Mutating a nanobody against a SnoaL-like protein

The surface covered by this nanobody was a mostly helical patch, with adjoining loops, on a SnoaL-like domain-containing protein from Cellvibrionales. It mixed aromatic rings, small glycines and alanines, and charged side chains of both signs.

Target sequence: MSKEARDRKTLDDIYAAFFAGDFEKWMSYWDENSVVREAKTLPYGGVHKGPEEIRVLAEKMGGLYSEFKIDFDGVFGDDDKLVALGTCICTGRATGKSASFSFAEAWVFNNDKVVEVTAIYGDTALMNSIL

Starting nanobody sequence: QVQLVESGGGLVQAGGSLKVSCAASGRGVNSLVMAWFRQAPGKEREFVSGINSNGITRYADSVKGRFTISRDNTKNTVSLQMDSLKPEDTAVYYCAALKGKFLFGLPPEYIDYWGQGTQVTVSS

Structure prediction before any mutation:
Amino acid sequence: MSKEARDRKTLDDIYAAFFAGDFEKWMSYWDENSVVREAKTLPYGGVHKGPEEIRVLAEKMGGLYSEFKIDFDGVFGDDDKLVALGTCICTGRATGKSASFSFAEAWVFNNDKVVEVTAIYGDTALMNSIL
Amino acid sequence: QVQLVESGGGLVQAGGSLKVSCAASGRGVNSLVMAWFRQAPGKEREFVSGINSNGITRYADSVKGRFTISRDNTKNTVSLQMDSLKPEDTAVYYCAALKGKFLFGLPPEYIDYWGQGTQVTVSS
């Protein structure tokens, strides 16, 4: 199995854990070397390094969204990087409002752990307006 | 409107077991995340365990391996089986519910519905 094929399987499992709300499984993919980059204007924006900061990030997202879905167009890449593309549909917990916008996440893996993920959203102003 | 009523609290010796239950009533209760929180005297209310509508569970590190959360959607109940109890588990245990599927950290301010609480006391 190529690195790309292994990484695609790992990524599928990560997204499945996220959509199932399986926090323990989702957290298992992060270690002390992991970096999550979120758009700076979001309430959880910036760079999150290591399991503790990523746990705090996940907790904050759980409080901000009652729904966070992705309608995937596909996952593209090679042994070095995978990029998931699609459309986010999310609902703000406090407002009850929903929004739809373009979505991309760029992922780098080492074995079964995430080295880096960068989240890119087509409309962070719209995202903030529903929170 | 959702209502949550806890039962099953009491006094138990350290090392013993106790089961607390929460009866949920109202529209849409089967689609909620259900959780247990606890509050010891002089402390903040803290997350203990949660279970979503798909049966996915989460536990606070302090109770992992000793407590088991379960859900019965036919009776609209959620239960917490507490084994190997310690004096530091003494607290009022609150049933909680919220919309959504995320069992990512659930600070009390995000909870939509609370029960009245049931006292659990673990004697040394």
């Amino acid at each position: 199995m190529s690195k790309e094929a292994r990484d695609r399987k790992t990524l599928d499992d990560i997204y499945a854990a996220f959509f199932a709300g399986d926090f323990e499984k989702w957290m298992s993919y992060w270690d002390e070397n992991s970096v999550v980059r979120e758009a700076k204007t979001l309430p959880y924006g910036g760079v999150h390094k290591g399991p503790e900061e990523i746990r705090v990030l996940a907790e904050k997202m759980g409080g901000l969204y009652s729904e966070f879905k992705i309608d995937f167009d596909g996952v593209f890449g090679d042994d070095d990087k995978l990029v998931a593309l699609g459309t986010c549909i999310c609902t703000g917990r406090a407002t009850g409002k929903s929004a739809s916008f373009s979505f991309a996440e760029a992922w780098v893996f080492n074995n079964d752990k995430v080295v880096e993920v960068t989240a890119i959203y087509g409309d962070t102003a719209l995202m903030n307006s529903i929170l | 409107q959702v209502q949550l009523v806890e039962s099953g609290g009491g006094l138990v010796q350290a090392g013993g077991s106790l089961k607390v239950s929460c009866a949920a009533s109202g529209r849409g209760v089967n689609s909620l995340v259900m959780a247990w929180f606890r509050q010891a005297p002089g402390k903040e209310r803290e997350f203990v365990s949660g279970i979503n509508s798909n049966g996915i569970t989460r536990y606070a590190d302090s109770v992992k391996g000793r407590f088991t959360i379960s859900r019965d959607n036919t009776k609209n109940t959620v239960s917490l089986q507490m084994d190997s109890l310690k004096p530091e588990d003494t607290a009022v245990y609150y049933c909680a519910a919220l919309k959504g599927k995320f069992l990512f950290g659930l600070p009390p301010e995000y909870i939509d519905y609370w029960g009245q609480g049931t006292q659990v006391t673990v004697s040394s």

All structures and binding effects here were computed predictions, so experiments might show otherwise. Residues are numbered sequentially along each chain, not by an antibody scheme.

In the starting binder's CDR3, Phe102 lay against target Phe18, Gly62 and Phe68, and Phe104 against target Phe18, Phe23, Trp26 and Ala58. Binder Tyr110 covered target Gly63, and the Lys99 backbone hydrogen-bonded to target Arg93. In CDR2, Asn52 bonded to the backbone of target Ala20, while Ile56 and Arg58 rested on target Asp22 and Phe23, respectively. Framework Lys64 formed a salt bridge with target Glu24.

N52H+F102Y lowered the binder's predicted affinity. The mutant could not be placed reliably on the target, so its contacts were unknown. Histidine may have disrupted the bond to target Ala20, or the added hydroxyl may have fitted poorly near target Phe18 and Phe68.

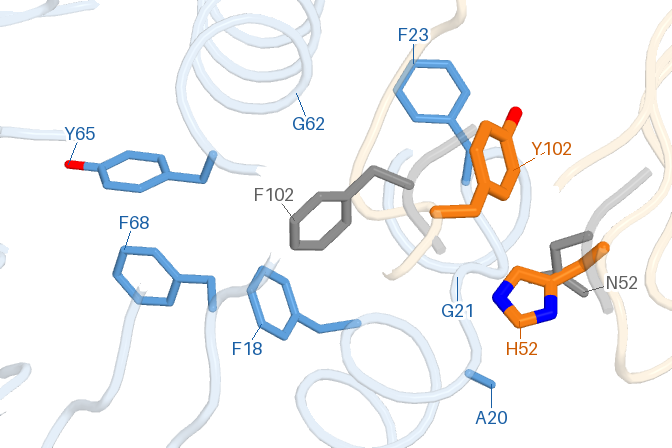
N52H+F102Y near target Phe18, Ala20 and Phe68, with old side chains gray, new ones orange and target residues blue. Only one of the repeated predictions is pictured each time, with dashes for its possible hydrogen bonds; the text counts only contacts that most of the models share.

What K101M did was reduce modelled binding. Binder Lys101 had only grazed target Phe19, Ala20, Gly21 and Ser66, yet the uncharged methionine left no dependable pose. Such light contacts did not explain the loss.

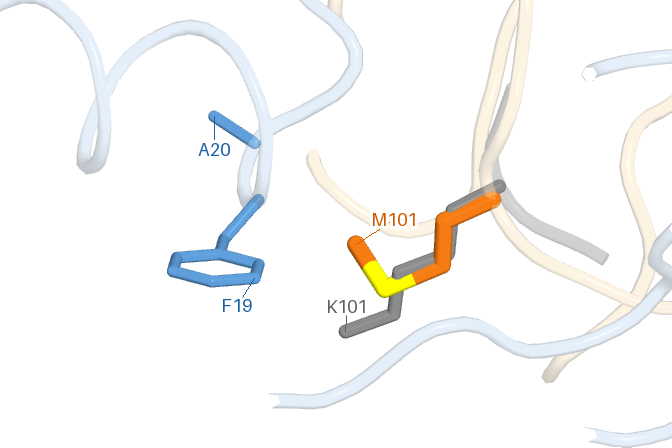
K101M beside target Phe19 and Ala20.

The sequence containing G100M was predicted to bind more loosely. Binder Gly100 had brushed target Ser66 and Arg93, and the mutant's placement was uncertain. The loop may have needed glycine's flexibility or small size.

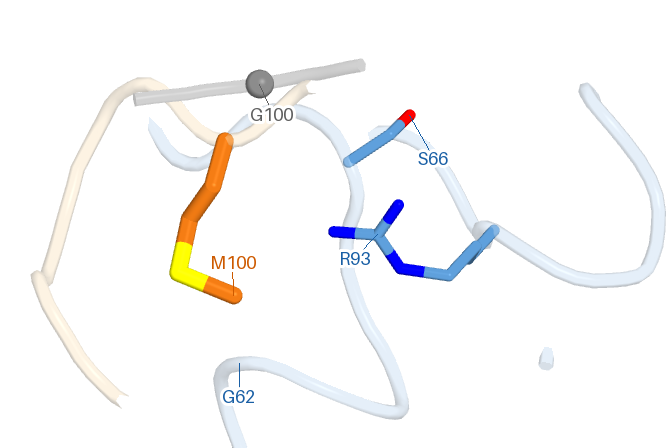
G100M with target Gly62, Ser66 and Arg93.

The computed effect of L32S+K101G+L103T on binding was negative, so the starting sequence remained the best design so far. Binder Leu32, in CDR1, had made no lasting contact, and Lys101 and Leu103 had only skimmed the region around target Gly21. No convincing pose emerged, and the cause could not be assigned to one mutation.

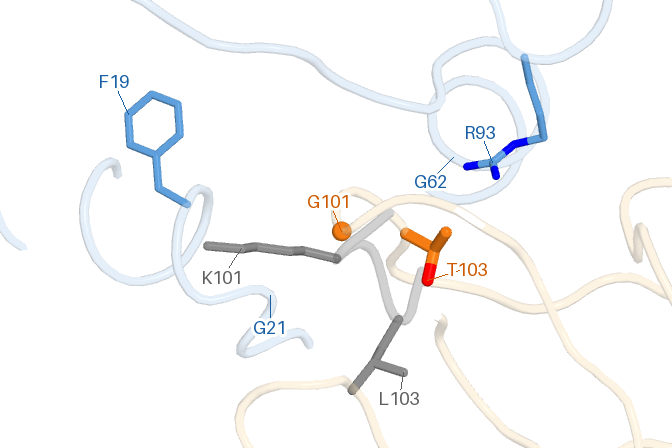
K101G+L103T near target Phe19, Gly21 and Gly62.

L32F+K101M+F102S raised predicted affinity greatly, and this mutant became the best design so far. Binder Ser102 gave up the old ring's packing and merely grazed target Gly21. Met101 lightly touched target Ala20 and Gly21, Phe32 had no steady partner, and binder Leu98 newly packed against target Arg93. Since K101M alone had been unfavorable, the gain seemed to require at least one of its companions. CDR3 may have settled differently, but the contacts did not account for so large a change.

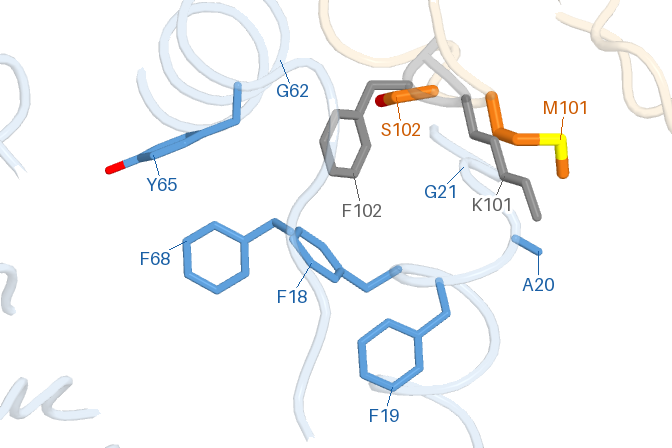
K101M+F102S with target Phe18, Ala20, Gly21 and Phe68.

On that new background, what S102I+F104L+G105F did was sharply reduce modelled binding. The pose shifted: binder Ile102 reached target Phe18, Met61, Tyr65, Glu67 and Phe68, and Phe105 lay on target Glu59. Binder Leu103 moved onto target Phe18, Phe23 and Trp26, formerly held by Phe104, while Leu104 took over its backbone bond to target Gly21. Also lost were binder Arg58's salt bridge to target Glu59 and binder Tyr59's backbone bond to target Glu24. The new hydrophobic packing apparently could not replace the ring and these polar links.

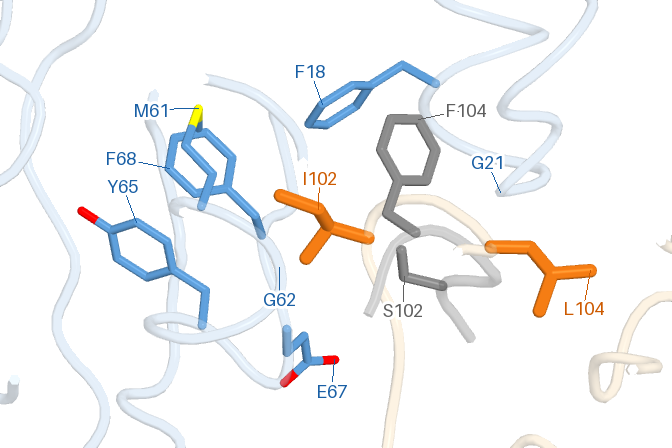
S102I+F104L near target Phe18, Gly21 and Phe68, with the old binder laid onto the new pose.

The sequence containing L103V was predicted to bind far more loosely. Binder Leu103 had made a backbone-to-backbone hydrogen bond with target Gly21, whereas the valine mutant found no reliable placement. Valine has the same backbone groups, so that contact alone did not explain the result.

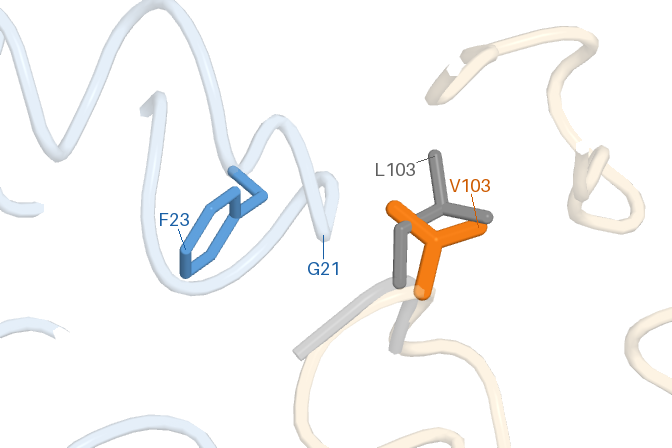
L103V beside target Gly21 and Phe23.

The expected effect of R58Q on binding was strongly negative. Binder Gln58 still rested on target Phe23 and removed a positive charge near target Arg55, but it could not form the salt bridge to target Glu59. The binder's backbone bonds from Tyr59 and Leu103 also went, as did Phe104's contact with target Gly21. This suggested that arginine's charge helped align the surrounding interface.

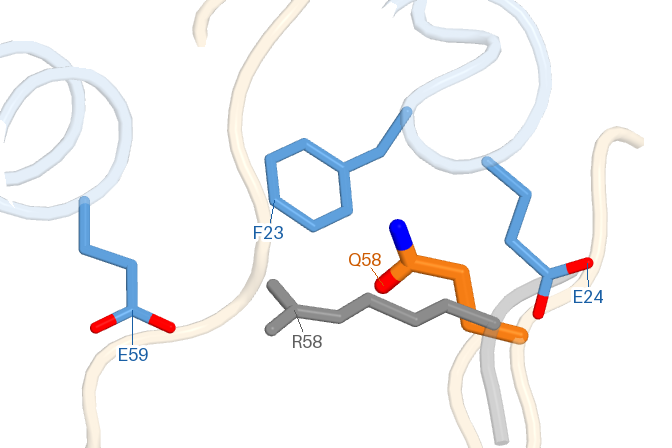
R58Q with target Phe23, Glu24 and Glu59.

Y59L+L98Y lowered predicted affinity. Binder Leu59 lost the backbone bond to target Glu24, Tyr98 only brushed target Arg93 where leucine had packed, and binder Pro107 came away from target Glu59. Both mutated sites lost contact, so either could have been responsible.

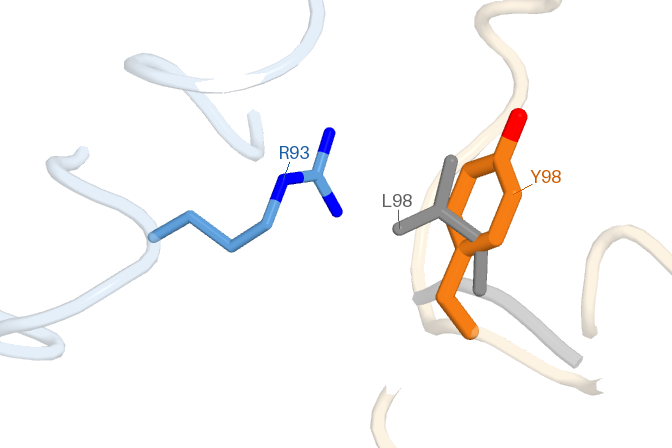
L98Y beside target Arg93.

What R58F+F104M did was cut modelled binding severely, leaving no trustworthy pose. The mutations removed both the charge that paired with target Glu59 and the ring seated among target Phe18, Phe23 and Trp26. Flexible methionine may have been a poor substitute among those aromatics, though its effect was not isolated.

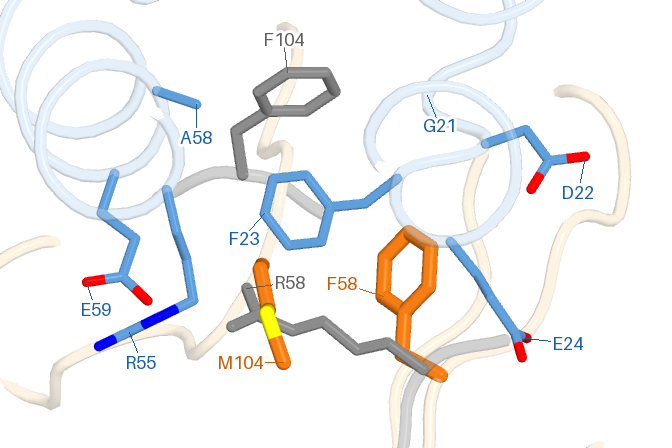
R58F+F104M near target Phe23, Arg55, Ala58 and Glu59.

The sequence containing D112A was computed to bind much more loosely. Binder Asp112 had made only glancing contact with target Arg93, yet the mutant could not be positioned with confidence. The carboxylate may have offered longer-range attraction or supported the base of CDR3.

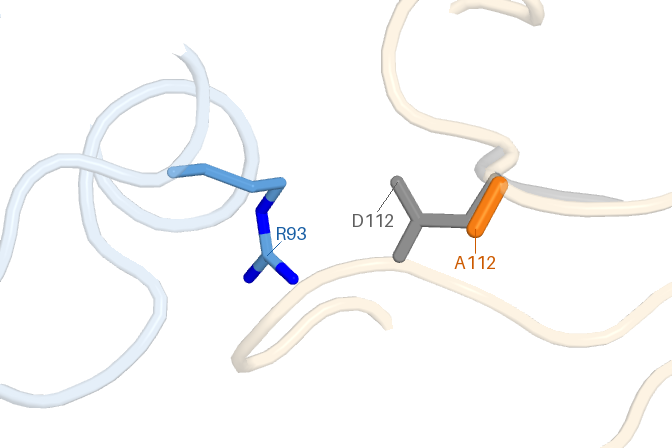
D112A near target Arg93, with the mutant laid onto the earlier design's pose.

The predicted effect of P107D+Y110F on binding was positive, and both mutations were carried forward. Binder Pro107 had leaned on target Glu59, while Asp107 had no persistent contact. Binder Phe110 stayed over target Gly63, where the lack of a side chain leaves room for a flat ring, but lost tyrosine's contact with target Lys60. These losses left the improvement unexplained.

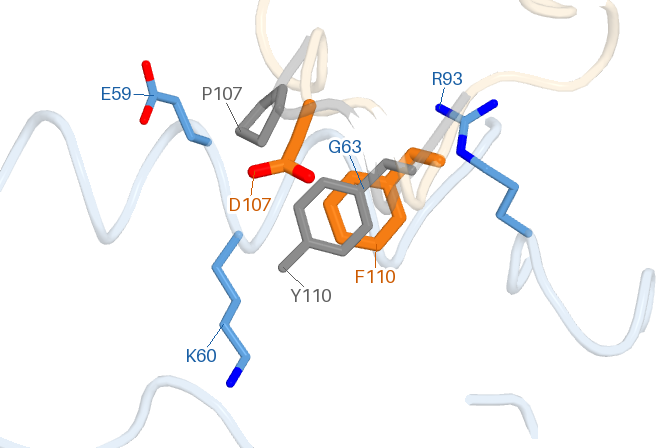
P107D+Y110F with target Glu59, Lys60 and Gly63.

R58Y+F110Q lowered predicted affinity greatly, and no clear binding geometry emerged. Tyrosine could not keep the salt bridge to target Glu59, and glutamine removed the ring over target Gly63. The result fitted the earlier replacements of binder Arg58, although F110Q may also have contributed.

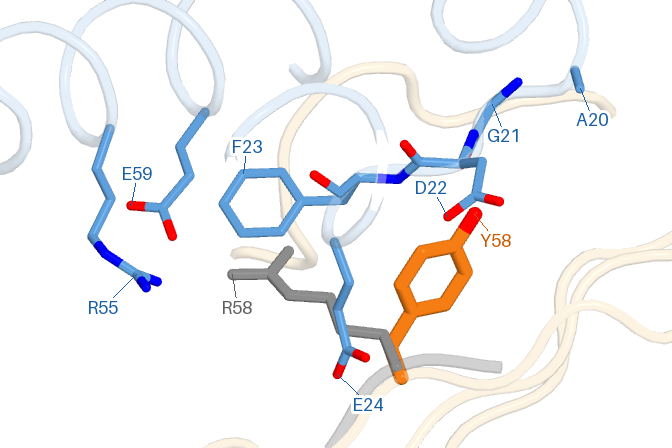
R58Y near target Phe23, Arg55 and Glu59, with the mutant laid onto the earlier design's pose.

What L98R did was boost modelled binding, making this mutant the best design so far. Binder Arg98 packed against target Arg93 as leucine had, despite their like charges. The backbones of binder Gly105, Leu106 and Asp107 gained hydrogen bonds to target Glu59, while binder Asn52 lost its bond to target Ala20. Backbone amides suit a carboxylate, so the benefit plausibly came from this adjustment further along the loop.

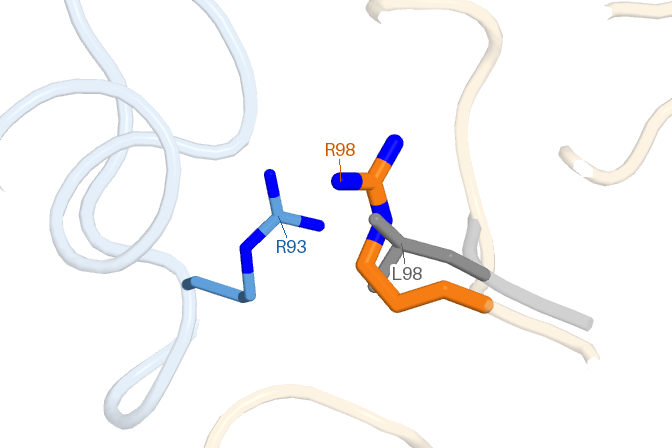
L98R beside target Arg93.

The sequence containing L103T was predicted to bind with about the same tightness, and the mutation was not kept. Binder Thr103 retained the backbone pairing with target Gly21 and added hydrogen bonds to the backbones of target Gly21 and Phe23. Binder Ile56 and Arg58 gained packing on target Ala20 and Glu24, respectively. Threonine is branched like valine, so its hydroxyl may have offset a cost of that shape, although valine was tried on an earlier background.

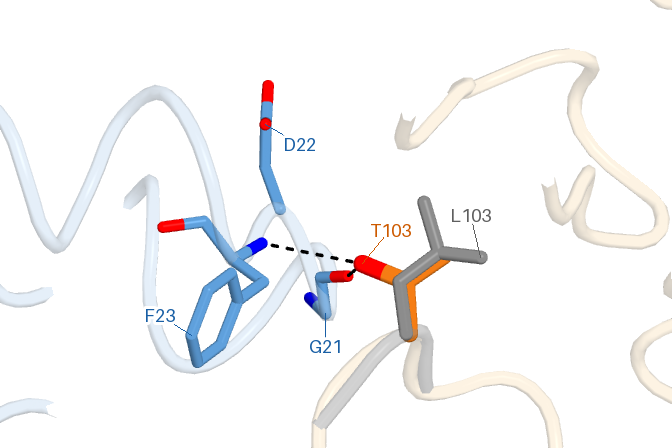
L103T with target Gly21, Asp22 and Phe23.

The best design overall carried L32F+L98R+K101M+F102S+P107D+Y110F. It was predicted to bind far better than the start, with a confidently modelled interface.

Final sequence: QVQLVESGGGLVQAGGSLKVSCAASGRGVNSFVMAWFRQAPGKEREFVSGINSNGITRYADSVKGRFTISRDNTKNTVSLQMDSLKPEDTAVYYCAARKGMSLFGLDPEFIDYWGQGTQVTVSS

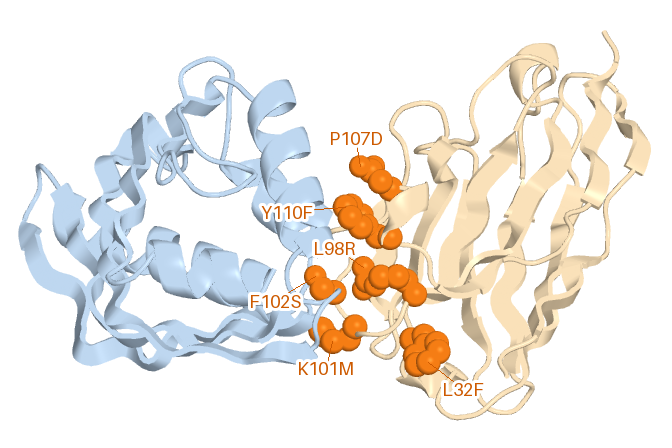
The final complex, with the target pale blue, the binder pale orange and side chains that differ from the start as orange spheres.

The predictions favored an aromatic ring at binder position 104 among target Phe18, Phe23 and Trp26, another at 110 over target Gly63, and arginine at 58 to reach both target Phe23 and Glu59. Binder Ile56 and Met101 supplied nonpolar packing on target Asp22 and Ala20, and Lys64 a countercharge to target Glu24. Near target Arg93, binder Arg98 and Asp112 were preferred. Much of the remaining interface ran through the binder's backbone: Tyr59 to target Glu24, Lys99 to target Arg93, leucine or threonine at 103 to target Gly21, and residues 105 to 107 to target Glu59. A small serine at 102 was favored in combination with Phe32 and Met101. The predictions argued against removing the binder's charge at 58 or 112, placing valine at 103 or methionine at 100, and adding hydrophobic contact at the expense of the Phe104 ring and its neighboring polar bonds.